Mutating a nanobody against a Pab87-related domain

The target is a bacterial protein annotated as containing a peptidase S12 Pab87-related C-terminal domain, and the sequence used here may be just one domain of it.

Target sequence: MRIDSKIYDAYVGQYELAPDFIITVSKEDNRLVAQAPGHPKIELLPESEIEFFVKEYDAQIMFVWSRNGEVTHSTIRLNGREAQAKKIK

The binder is a nanobody (VHH), with three binding loops called CDR1, CDR2 and CDR3.

Starting sequence: QVQLQESGGGLVMTGGSLRLSCAVSGRTLSIYALAWFRQAPGKEREFVSGMVDIIGHTYSADSVKDRFTISRDKTKNTVYLQMNSLKPEDTAVYYCAAVLFGSGRPGYSPSDWDYWGQGTQVTVSS

The two are predicted to dock like this:
């Protein structure tokens, strides 16, 4: 599935999965990338407008929108387990 | 439902070591994170060390981070707190805590955590 990369601007930010564990999501050349502490950047590939997967791992991220039109957090699935990461910036 | 049971507390001399255990049972697949807290006489319950299993991440209070290590035995549903270089100020009741997916996120405050054990006493003598 292909989507307009302008929506990615809403996803850019910092997502705190746990204290001292912040995943940085950025936009590079119309691609959405994520970086966890101590790990290289990885590309997030779209499954939908809000759901993205990673080729390298059994991992997915779903961005959650508020009723005010802002992304407030993401849901991260890793090896079949899910956790929430709060958008802090 | 999650149940937590601490063990391994006791009396230890200053400079000594002790390992606490927390047996975790019930709906363990719902657990987002596990932590240790402690409460000294006359003080509020404070965060000691925590771990987030799905990412292998641990975090600890500054006062203990060079001395205490949280870990888990993946085969036994047991979390540990290895306490080294113990000081009299480490004297407290130590509690194991858990937070579930969907109900909260791990943090430093007792209010961030859903389930608690009954505690185990650690006494560090001079």
């Amino acid at each position: 599935m292909r989507i307009d990369s302008k929506i990615y601007d809403a996803y850019v930010g910092q997502y705190e999965l746990a204290p001292d564990f912040i995943i940085t999501v950025s936009k590079e050349d119309n691609r959405l990338v994520a970086q966890a502490p101590g790990h290289p950047k990885i590309e997030l590939l779209p499954e939908s407008e809000i759901e993205f997967f990673v080729k390298e791992y059994d991992a997915q991220i779903m961005f959650v929108w508020s009723r005010n039109g802002e992304v407030t957090h993401s849901t991260i699935r890793l090896n079949g387990r899910e956790a929430q990461a709060k958008k802090i910036k | 439902q999650v149940q937590l049971q601490e063990s391994g507390g006791g009396l230890v001399m200053t400079g000594g070591s002790l390992r606490l255990s927390c047996a975790v049972s019930g709906r363990t697949l719902s657990i987002y994170a596990l932590a240790w807290f402690r409460q000294a006489p006359g003080k509020e319950r404070e965060f000691v060390s925590g771990m987030v299993d799905i990412i292998g991440h641990t975090y600890s209070a500054d006062s203990v981070k060079d001395r205490f290590t949280i870990s888990r035995d993946k085969t036994k549903n047991t979390v540990y707190l290895q306490m080294n270089s113990l000081k009299p100020e480490d004297t407290a009741v130590y509690y194991c805590a858990a937070v579930l997916f969907g109900s909260g996120r791990p943090g430093y405050s007792p209010s961030d955590w859903d389930y608690w054990g009954q505690g185990t006493q650690v006494t560090v003598s001079s």

The site has two parts. One runs from target E16 to F21, with P19 and D20 forming a loop between strand residues. The other comprises the strand residues I76, L78 and R81 to K86. Numbering is sequential along each chain and follows no antibody scheme.

All structures and binding outcomes here come from computation, not measurement. Each step mutates the running best, initially the starting design, and is compared with it.

Step 1. Binder D53 makes no steady contact with the target, while its CDR2 neighbour Y59 rests on target P19. What's the predicted verdict on D53→E/Y59→R? Unfavourable, with weaker binding. The variant has no reliable docked position and is dropped. Aromatic rings pack well against proline, so losing the tyrosine is a plausible cause, although the paired mutations cannot be separated here.

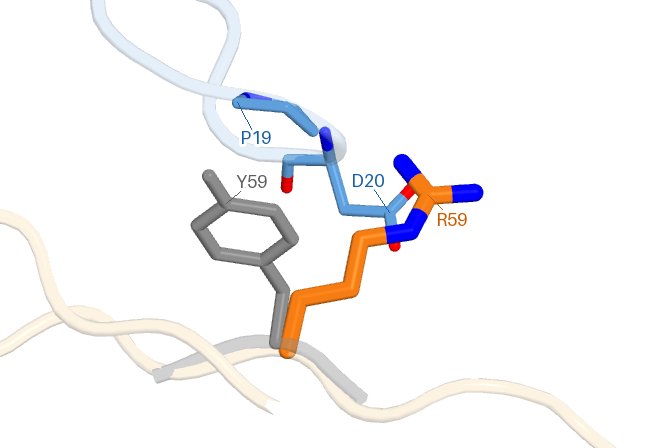
Y59→R near target P19 and D20, overlaid on the earlier pose, with the old side chain in gray, the new one in orange and target residues in blue. Here and below, any dashes link polar atoms that lie close in one sampled model; a bond that most other predictions lack is treated as absent in the text.

Step 2. Binder Y32 hydrogen-bonds to the backbone of target L17 and touches A83, and binder I54 lies against target R81. Binder H57 hydrogen-bonds to the target backbone at P19 and contacts D20 and F21, while binder R105 engages target E16 through a salt bridge and a bond to its backbone. Would Y32→L/I54→V/H57→Y/R105→P hurt how this binder sticks? Yes, it's predicted to hurt. No convincing complex forms, and the starting design stays. Three hydrogen-bonding residues change at once, which may be too much, but no single mutation can be blamed.

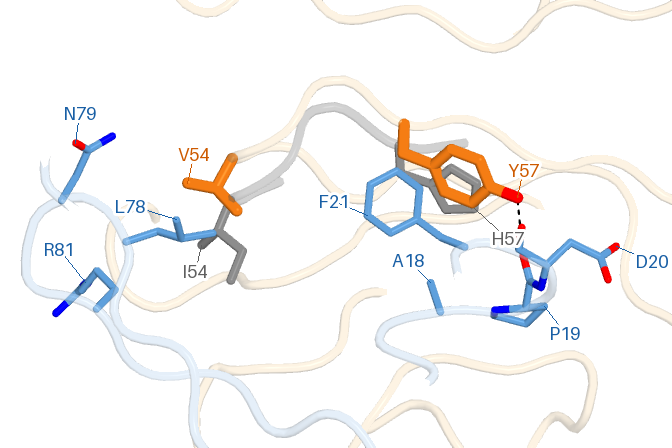
H57→Y and I54→V, with target P19, D20, F21, L78 and R81 among the residues drawn.

Step 3. Binder Y32 contacts target L17 and A83, and binder Y59 covers target P19. Does Y32→W/Y59→I hurt predicted binding? Yes, it does. The binder's placement becomes uncertain, and the pair is discarded. Tryptophan is bulkier and lacks tyrosine's hydroxyl, while isoleucine offers the proline no flat face. Either could be responsible.

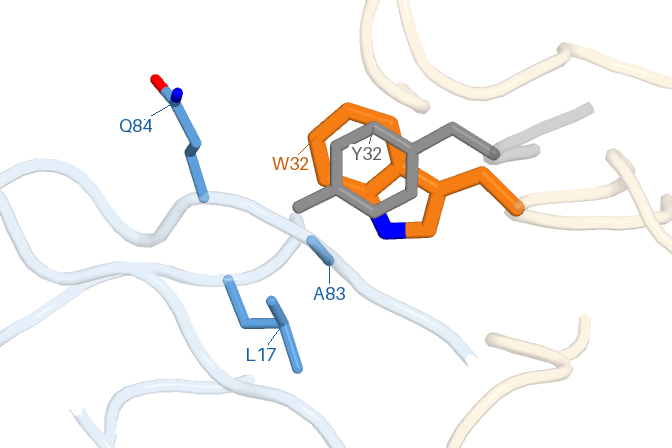
Y32→W beside target L17, A83 and Q84.

Step 4. In the binder, I54 meets target R81, I55 sits on target L17 and F21, Y59 lies on target P19, and G107 only grazes that proline. Should I54→L/I55→H/Y59→I/G107→V go into an affinity-maturation round? No; in the model it seems to undermine binding, and no dependable pose emerges. A polar histidine may suit the greasy L17 and F21 patch poorly, but the ring at binder position 59 is also gone, so the cause remains open.

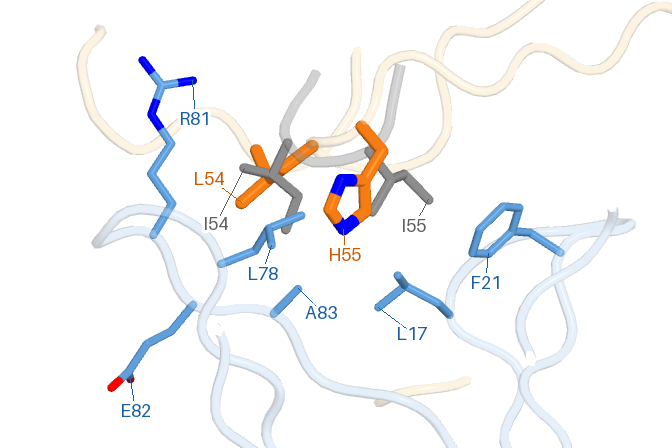
I54→L and I55→H, overlaid on the earlier pose, near target L17, F21, L78 and R81.

Step 5. Binder V99, in CDR3, has no lasting contact with the target. Which direction does predicted binding move with V99→L? Upward, and this variant becomes the running best. The leucine does not reach the target either, but binder R105 gains packing against target Q84 and A85. The larger side chain may adjust how CDR3 sits, letting it act on the interface from a distance.

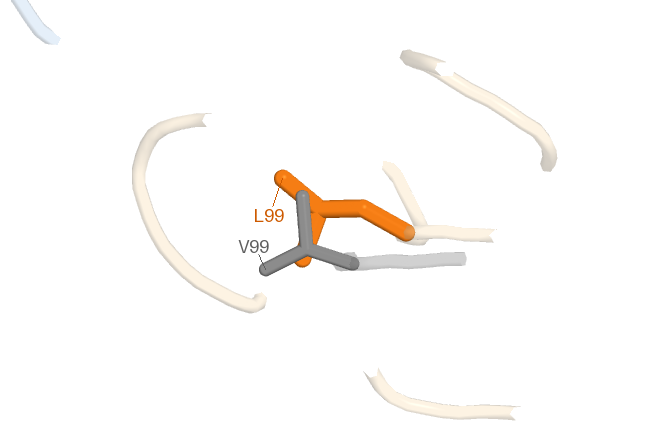
V99→L, with no target residue close enough to be drawn.

Step 6. Binder L29 makes a backbone hydrogen bond to target R81. Binder R105 forms a salt bridge with target E16 and lies along Q84, A85 and K86, close to that lysine's like charge. What's the verdict on L29→D/R105→K? Neutral. Predicted binding is about the same, so the running best stands. D29 keeps the bond to R81, as expected of a contact made through the backbone. K105 keeps the salt bridge and now packs against target E16, L17 and K86, so one long cation apparently stands in for another.

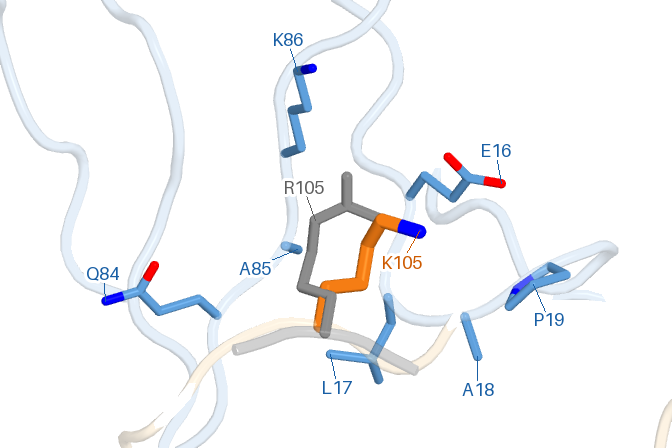
R105→K, with target E16, L17, Q84, A85 and K86 among the residues drawn.

Step 7. Binder Y108, in CDR3, leans on target P19. Would Y108→R hurt the binder's hold on the target? No, the prediction shows no real effect, and the mutation is not adopted. The arginine still touches P19 and adds a salt bridge to target D20, but binder I54 loses its contact with target R81. The gain and loss may cancel, and an exposed salt bridge is often worth little because water competes for both charges.

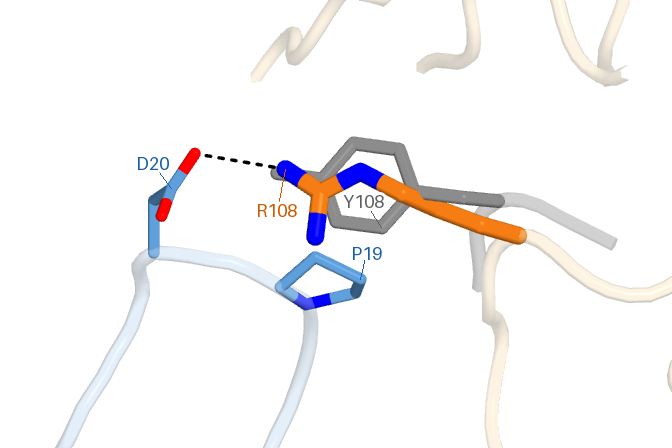
Y108→R next to target P19 and D20.

Step 8. Binder F101, also in CDR3, packs against target R81. Does F101→L hurt binding in the model? Yes, severely. The complex no longer has a trustworthy pose, and F101 is retained. Because this is a lone mutation, it shows that hydrophobicity alone is not enough here. An aromatic face can lie along an arginine and attract its positive charge, which is probably what leucine fails to supply.

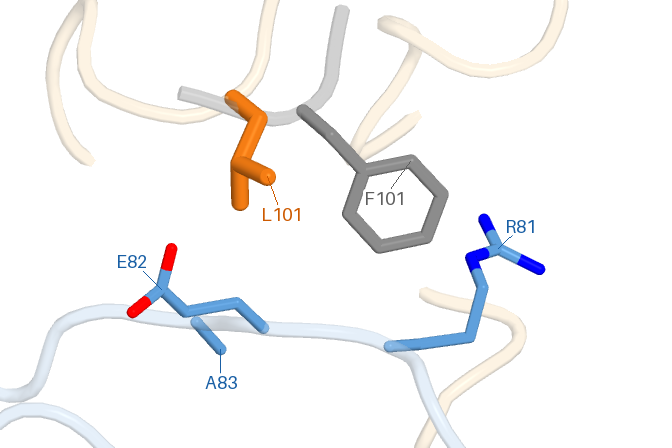
F101→L beside target R81, E82 and A83.

Step 9. Binder Y59 and F101 rest on target P19 and R81, respectively. Should Y59→D/F101→Q go forward for affinity maturation? No; it is predicted to undermine binding badly, with no settled binding mode. Both parts of the site lose a ring in exchange for a smaller, polar group. The result fits step 8, though it does not divide the loss between the two mutations.

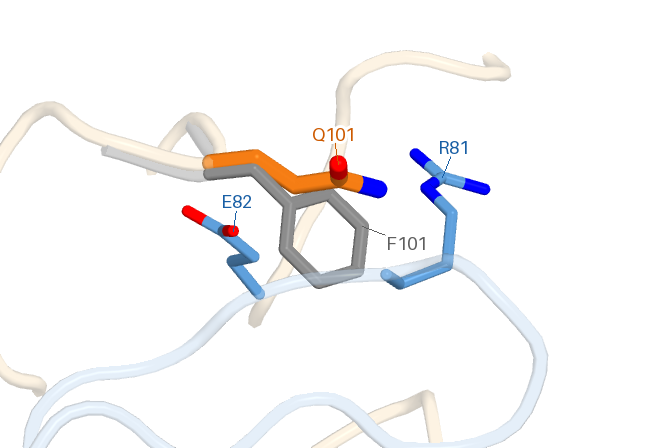
F101→Q, overlaid on the earlier pose, near target R81 and E82.

Step 10. Binder I55 contacts target L17 and F21, and binder P106 sits against target A18. Which way does computed binding move with I55→M/P106→I? Sharply downward. The model cannot place this variant with confidence, and it is set aside. Both replacements are hydrophobic, so shape may be the issue: methionine is more flexible than isoleucine, and removing proline could loosen CDR3. Neither is tested alone.

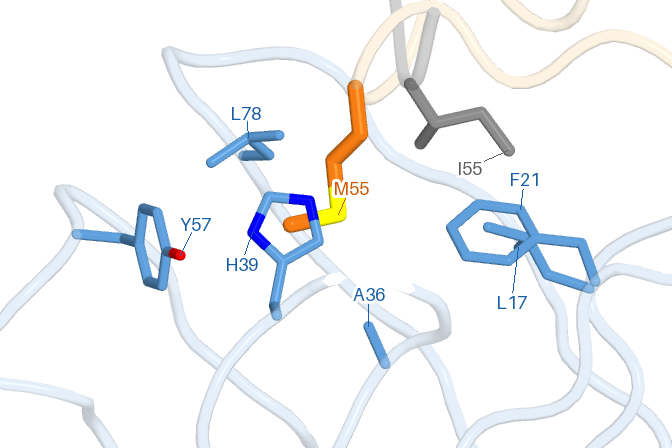
I55→M, with target L17, F21 and L78 among the residues drawn.

Step 11. Binder L29 and I54 both contact target R81, binder R105 pairs with target E16 while lying along Q84 to K86, and binder Y108 touches target P19. What's the verdict on L29→D/I54→M/R105→Q/Y108→R? Favourable: predicted binding improves, and all four join the running best. D29 preserves the backbone bond, M54 reaches the hydrophobic target L78, and R108 forms a salt bridge with target D20. Q105 gives up its predecessor's salt bridge, but hydrogen-bonds to the target backbone at E16 and Q84, packs on Q84 and brings no positive charge near K86. The mutations at 29 and 108 appeared in neutral steps earlier, which points toward M54, Q105 or the combination without proving any of them.

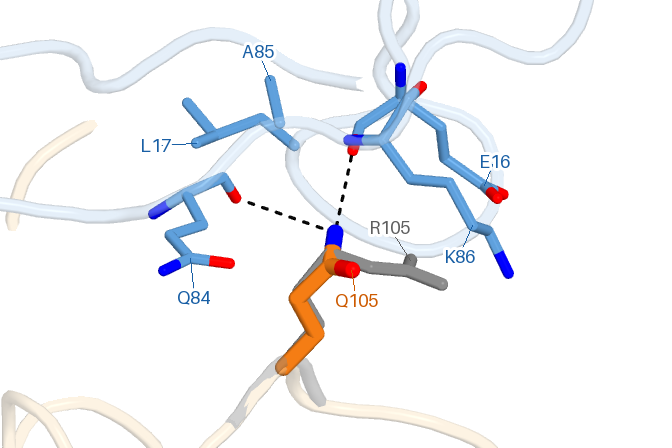
R105→Q among target E16, L17, Q84, A85 and K86.

Step 12. Binder G107 just brushes target P19, and binder R108 is paired with target D20. Would G107→S/R108→K hurt how the binder sticks? Yes, it's predicted to hurt a great deal. No credible pose remains, and the pair is rejected. Lysine keeps the charge but lacks arginine's reach and flat, hydrogen-bonding tip. Serine could also restrict the loop, so this step alone cannot decide between them.

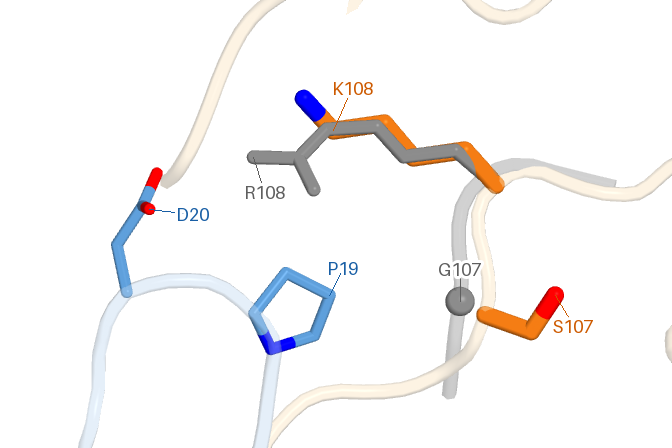
R108→K and G107→S, overlaid on the earlier pose, near target P19 and D20.

Step 13. Neither binder L34 nor D53 is in steady contact with the target. Does L34→F/D53→E hurt binding? No, predicted binding is essentially unchanged, and the running best stays. The new residues also remain off the interface. That E53 is tolerated here makes Y59→R the likelier cause of the loss in step 1, although the surrounding design has changed since then.

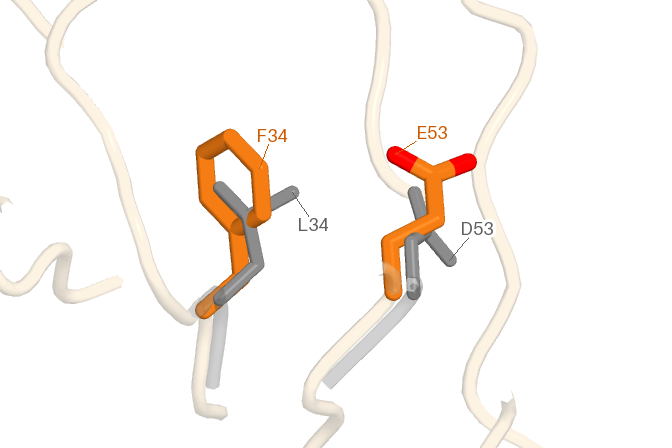
L34→F and D53→E, with no target residue near enough to be shown.

Step 14. Binder Y32 now packs only on target A83, and binder F101 lies against target R81. Should Y32→L/F101→Y go into the maturation round? Yes; it seems to boost computed binding, and both mutations are carried forward. Y101 keeps an aromatic ring on R81, consistent with step 8. L32 has only a light touch on A83, while binder M54 gains contact with that alanine. The smaller leucine may make room for the methionine, or the added hydroxyl at 101 may help, but the credit belongs to the pair.

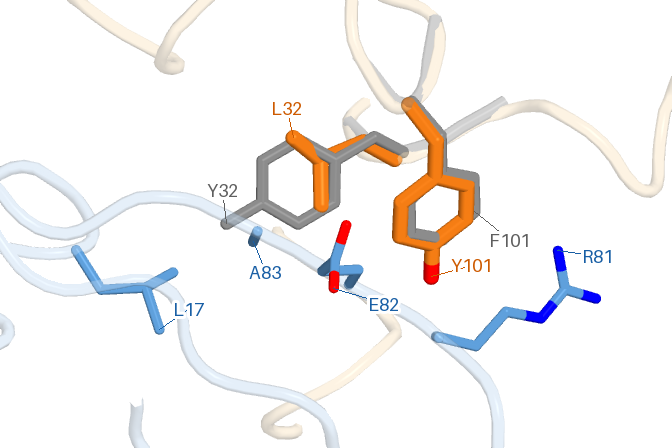
F101→Y and Y32→L near target L17, R81, E82 and A83.

Step 15. Binder L34, in CDR1, still has no regular contact with the target. Which direction does predicted binding move with L34→F alone? Nowhere; it stays about flat, and the leucine is kept. Phenylalanine makes no steady contact either, so, as in step 13, the extra bulk seems tolerated but brings no benefit.

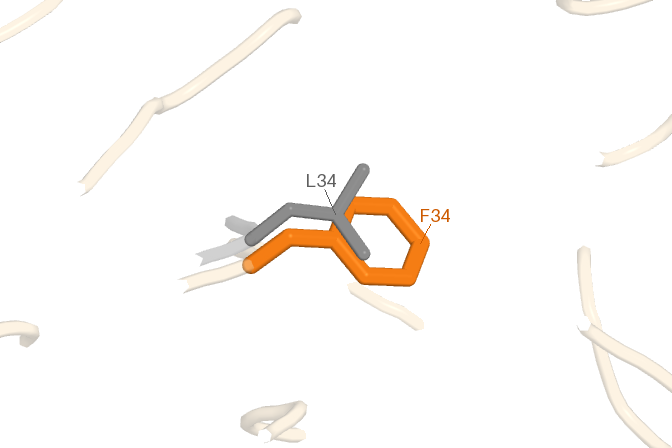
L34→F, with no target residue within drawing range.

Step 16. Binder Y59 continues to cover target P19. What's the verdict on Y59→D alone? Strongly unfavourable, with much weaker predicted binding and no reliable docking. The tyrosine stays. Aspartate removes the ring and may bring a negative charge near target D20. Since variants carrying arginine or isoleucine here also lost their pose, the missing ring is the simplest shared explanation, though only aspartate is tested by itself.

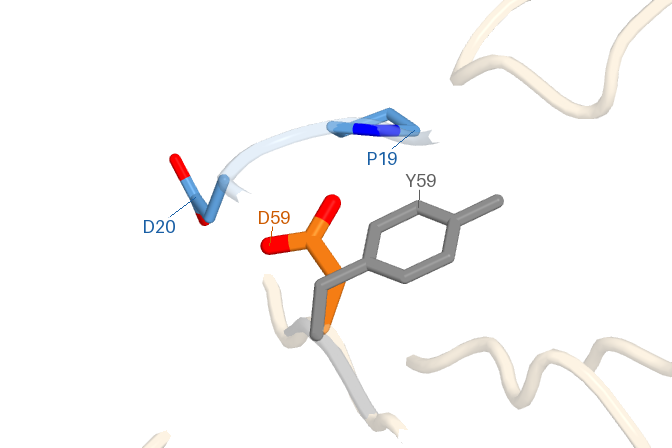
Y59→D, overlaid on the earlier pose, near target P19 and D20.

Step 17. Binder G107 skims target P19, and binder W113 makes no steady contact. Would G107→S/W113→F hurt the binder's grip? No, it's actually predicted to help, and this variant becomes the running best. S107 still only skims P19 and F113 stays off the target, so the contacts do not explain the gain. Serine's acceptance here does suggest that R108→K caused the trouble in step 12, albeit in a somewhat different design.

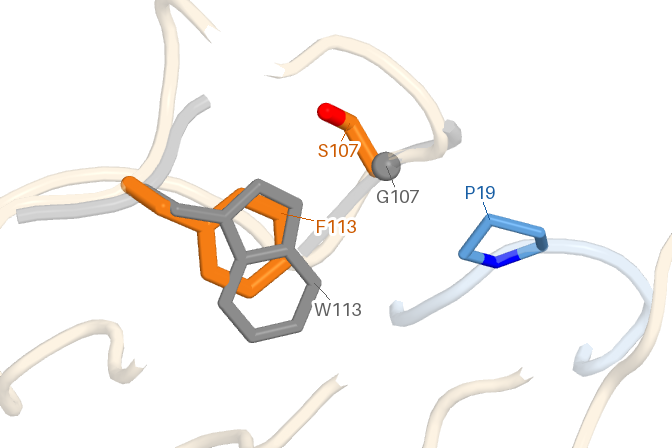
G107→S and W113→F, with target P19 drawn.

Step 18. Binder Q105 hydrogen-bonds to the target backbone at E16 and Q84 and packs against Q84. Does Q105→G hurt predicted binding? Yes, greatly, so the glutamine is retained. Glycine loses both hydrogen bonds and makes only faint contact with Q84. Like arginine and lysine before it, glutamine is long enough to span the two parts of the site, and that link is probably what glycine gives up.

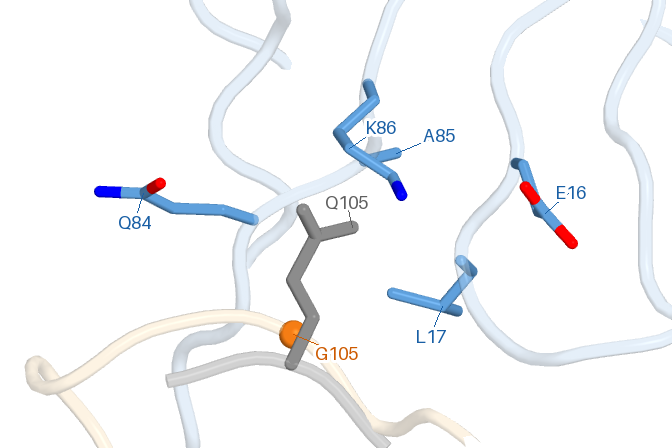
Q105→G near target E16, L17, Q84, A85 and K86.

The best design overall is the one from step 17, carrying L29→D/Y32→L/I54→M/V99→L/F101→Y/R105→Q/G107→S/Y108→R/W113→F. It is predicted to bind far better than the starting design, although its modelled interface is only moderately confident.

Final sequence: QVQLQESGGGLVMTGGSLRLSCAVSGRTDSILALAWFRQAPGKEREFVSGMVDMIGHTYSADSVKDRFTISRDKTKNTVYLQMNSLKPEDTAVYYCAALLYGSGQPSRSPSDFDYWGQGTQVTVSS

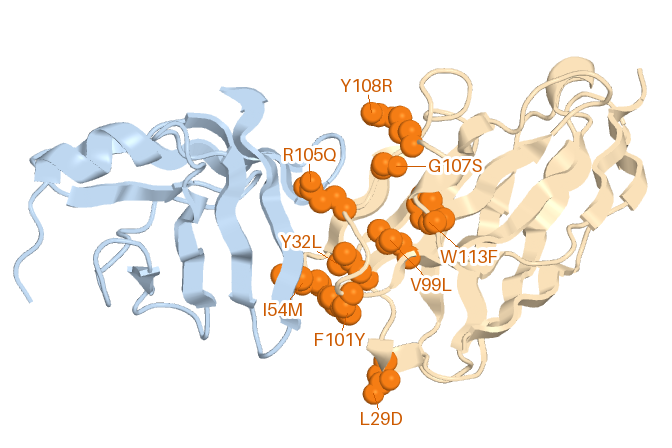
The whole final complex, with the target in pale blue, the binder in pale orange and the side chains that differ from the start as orange spheres.

What, then, does this target want from a binder? The predictions most clearly favor tyrosine at binder position 59 against target P19, an aromatic ring at 101 against target R81, and a long polar side chain at 105. Glutamine there bonds to the target backbone at E16 and Q84 without placing a positive charge beside K86.

The supporting positions rest on less direct evidence. The favored design covers the target's hydrophobic surface with M54 on I76, L78, R81 and A83, L32 on A83, I55 on L17 and F21, and P106 on A18. Binder H57 bonds to the backbone of target P19, D29 makes a backbone bond to target R81, and R108 pairs with target D20, where arginine appears preferable to lysine. Away from the interface, leucine is favored over valine at 99, and S107 and F113 help as a pair.

The predictions argue against removing the rings at 59 or 101 and against cutting 105 back to glycine. They also suggest caution at 55, 57 and 106, which are changed only alongside other positions, but always with weaker predicted binding.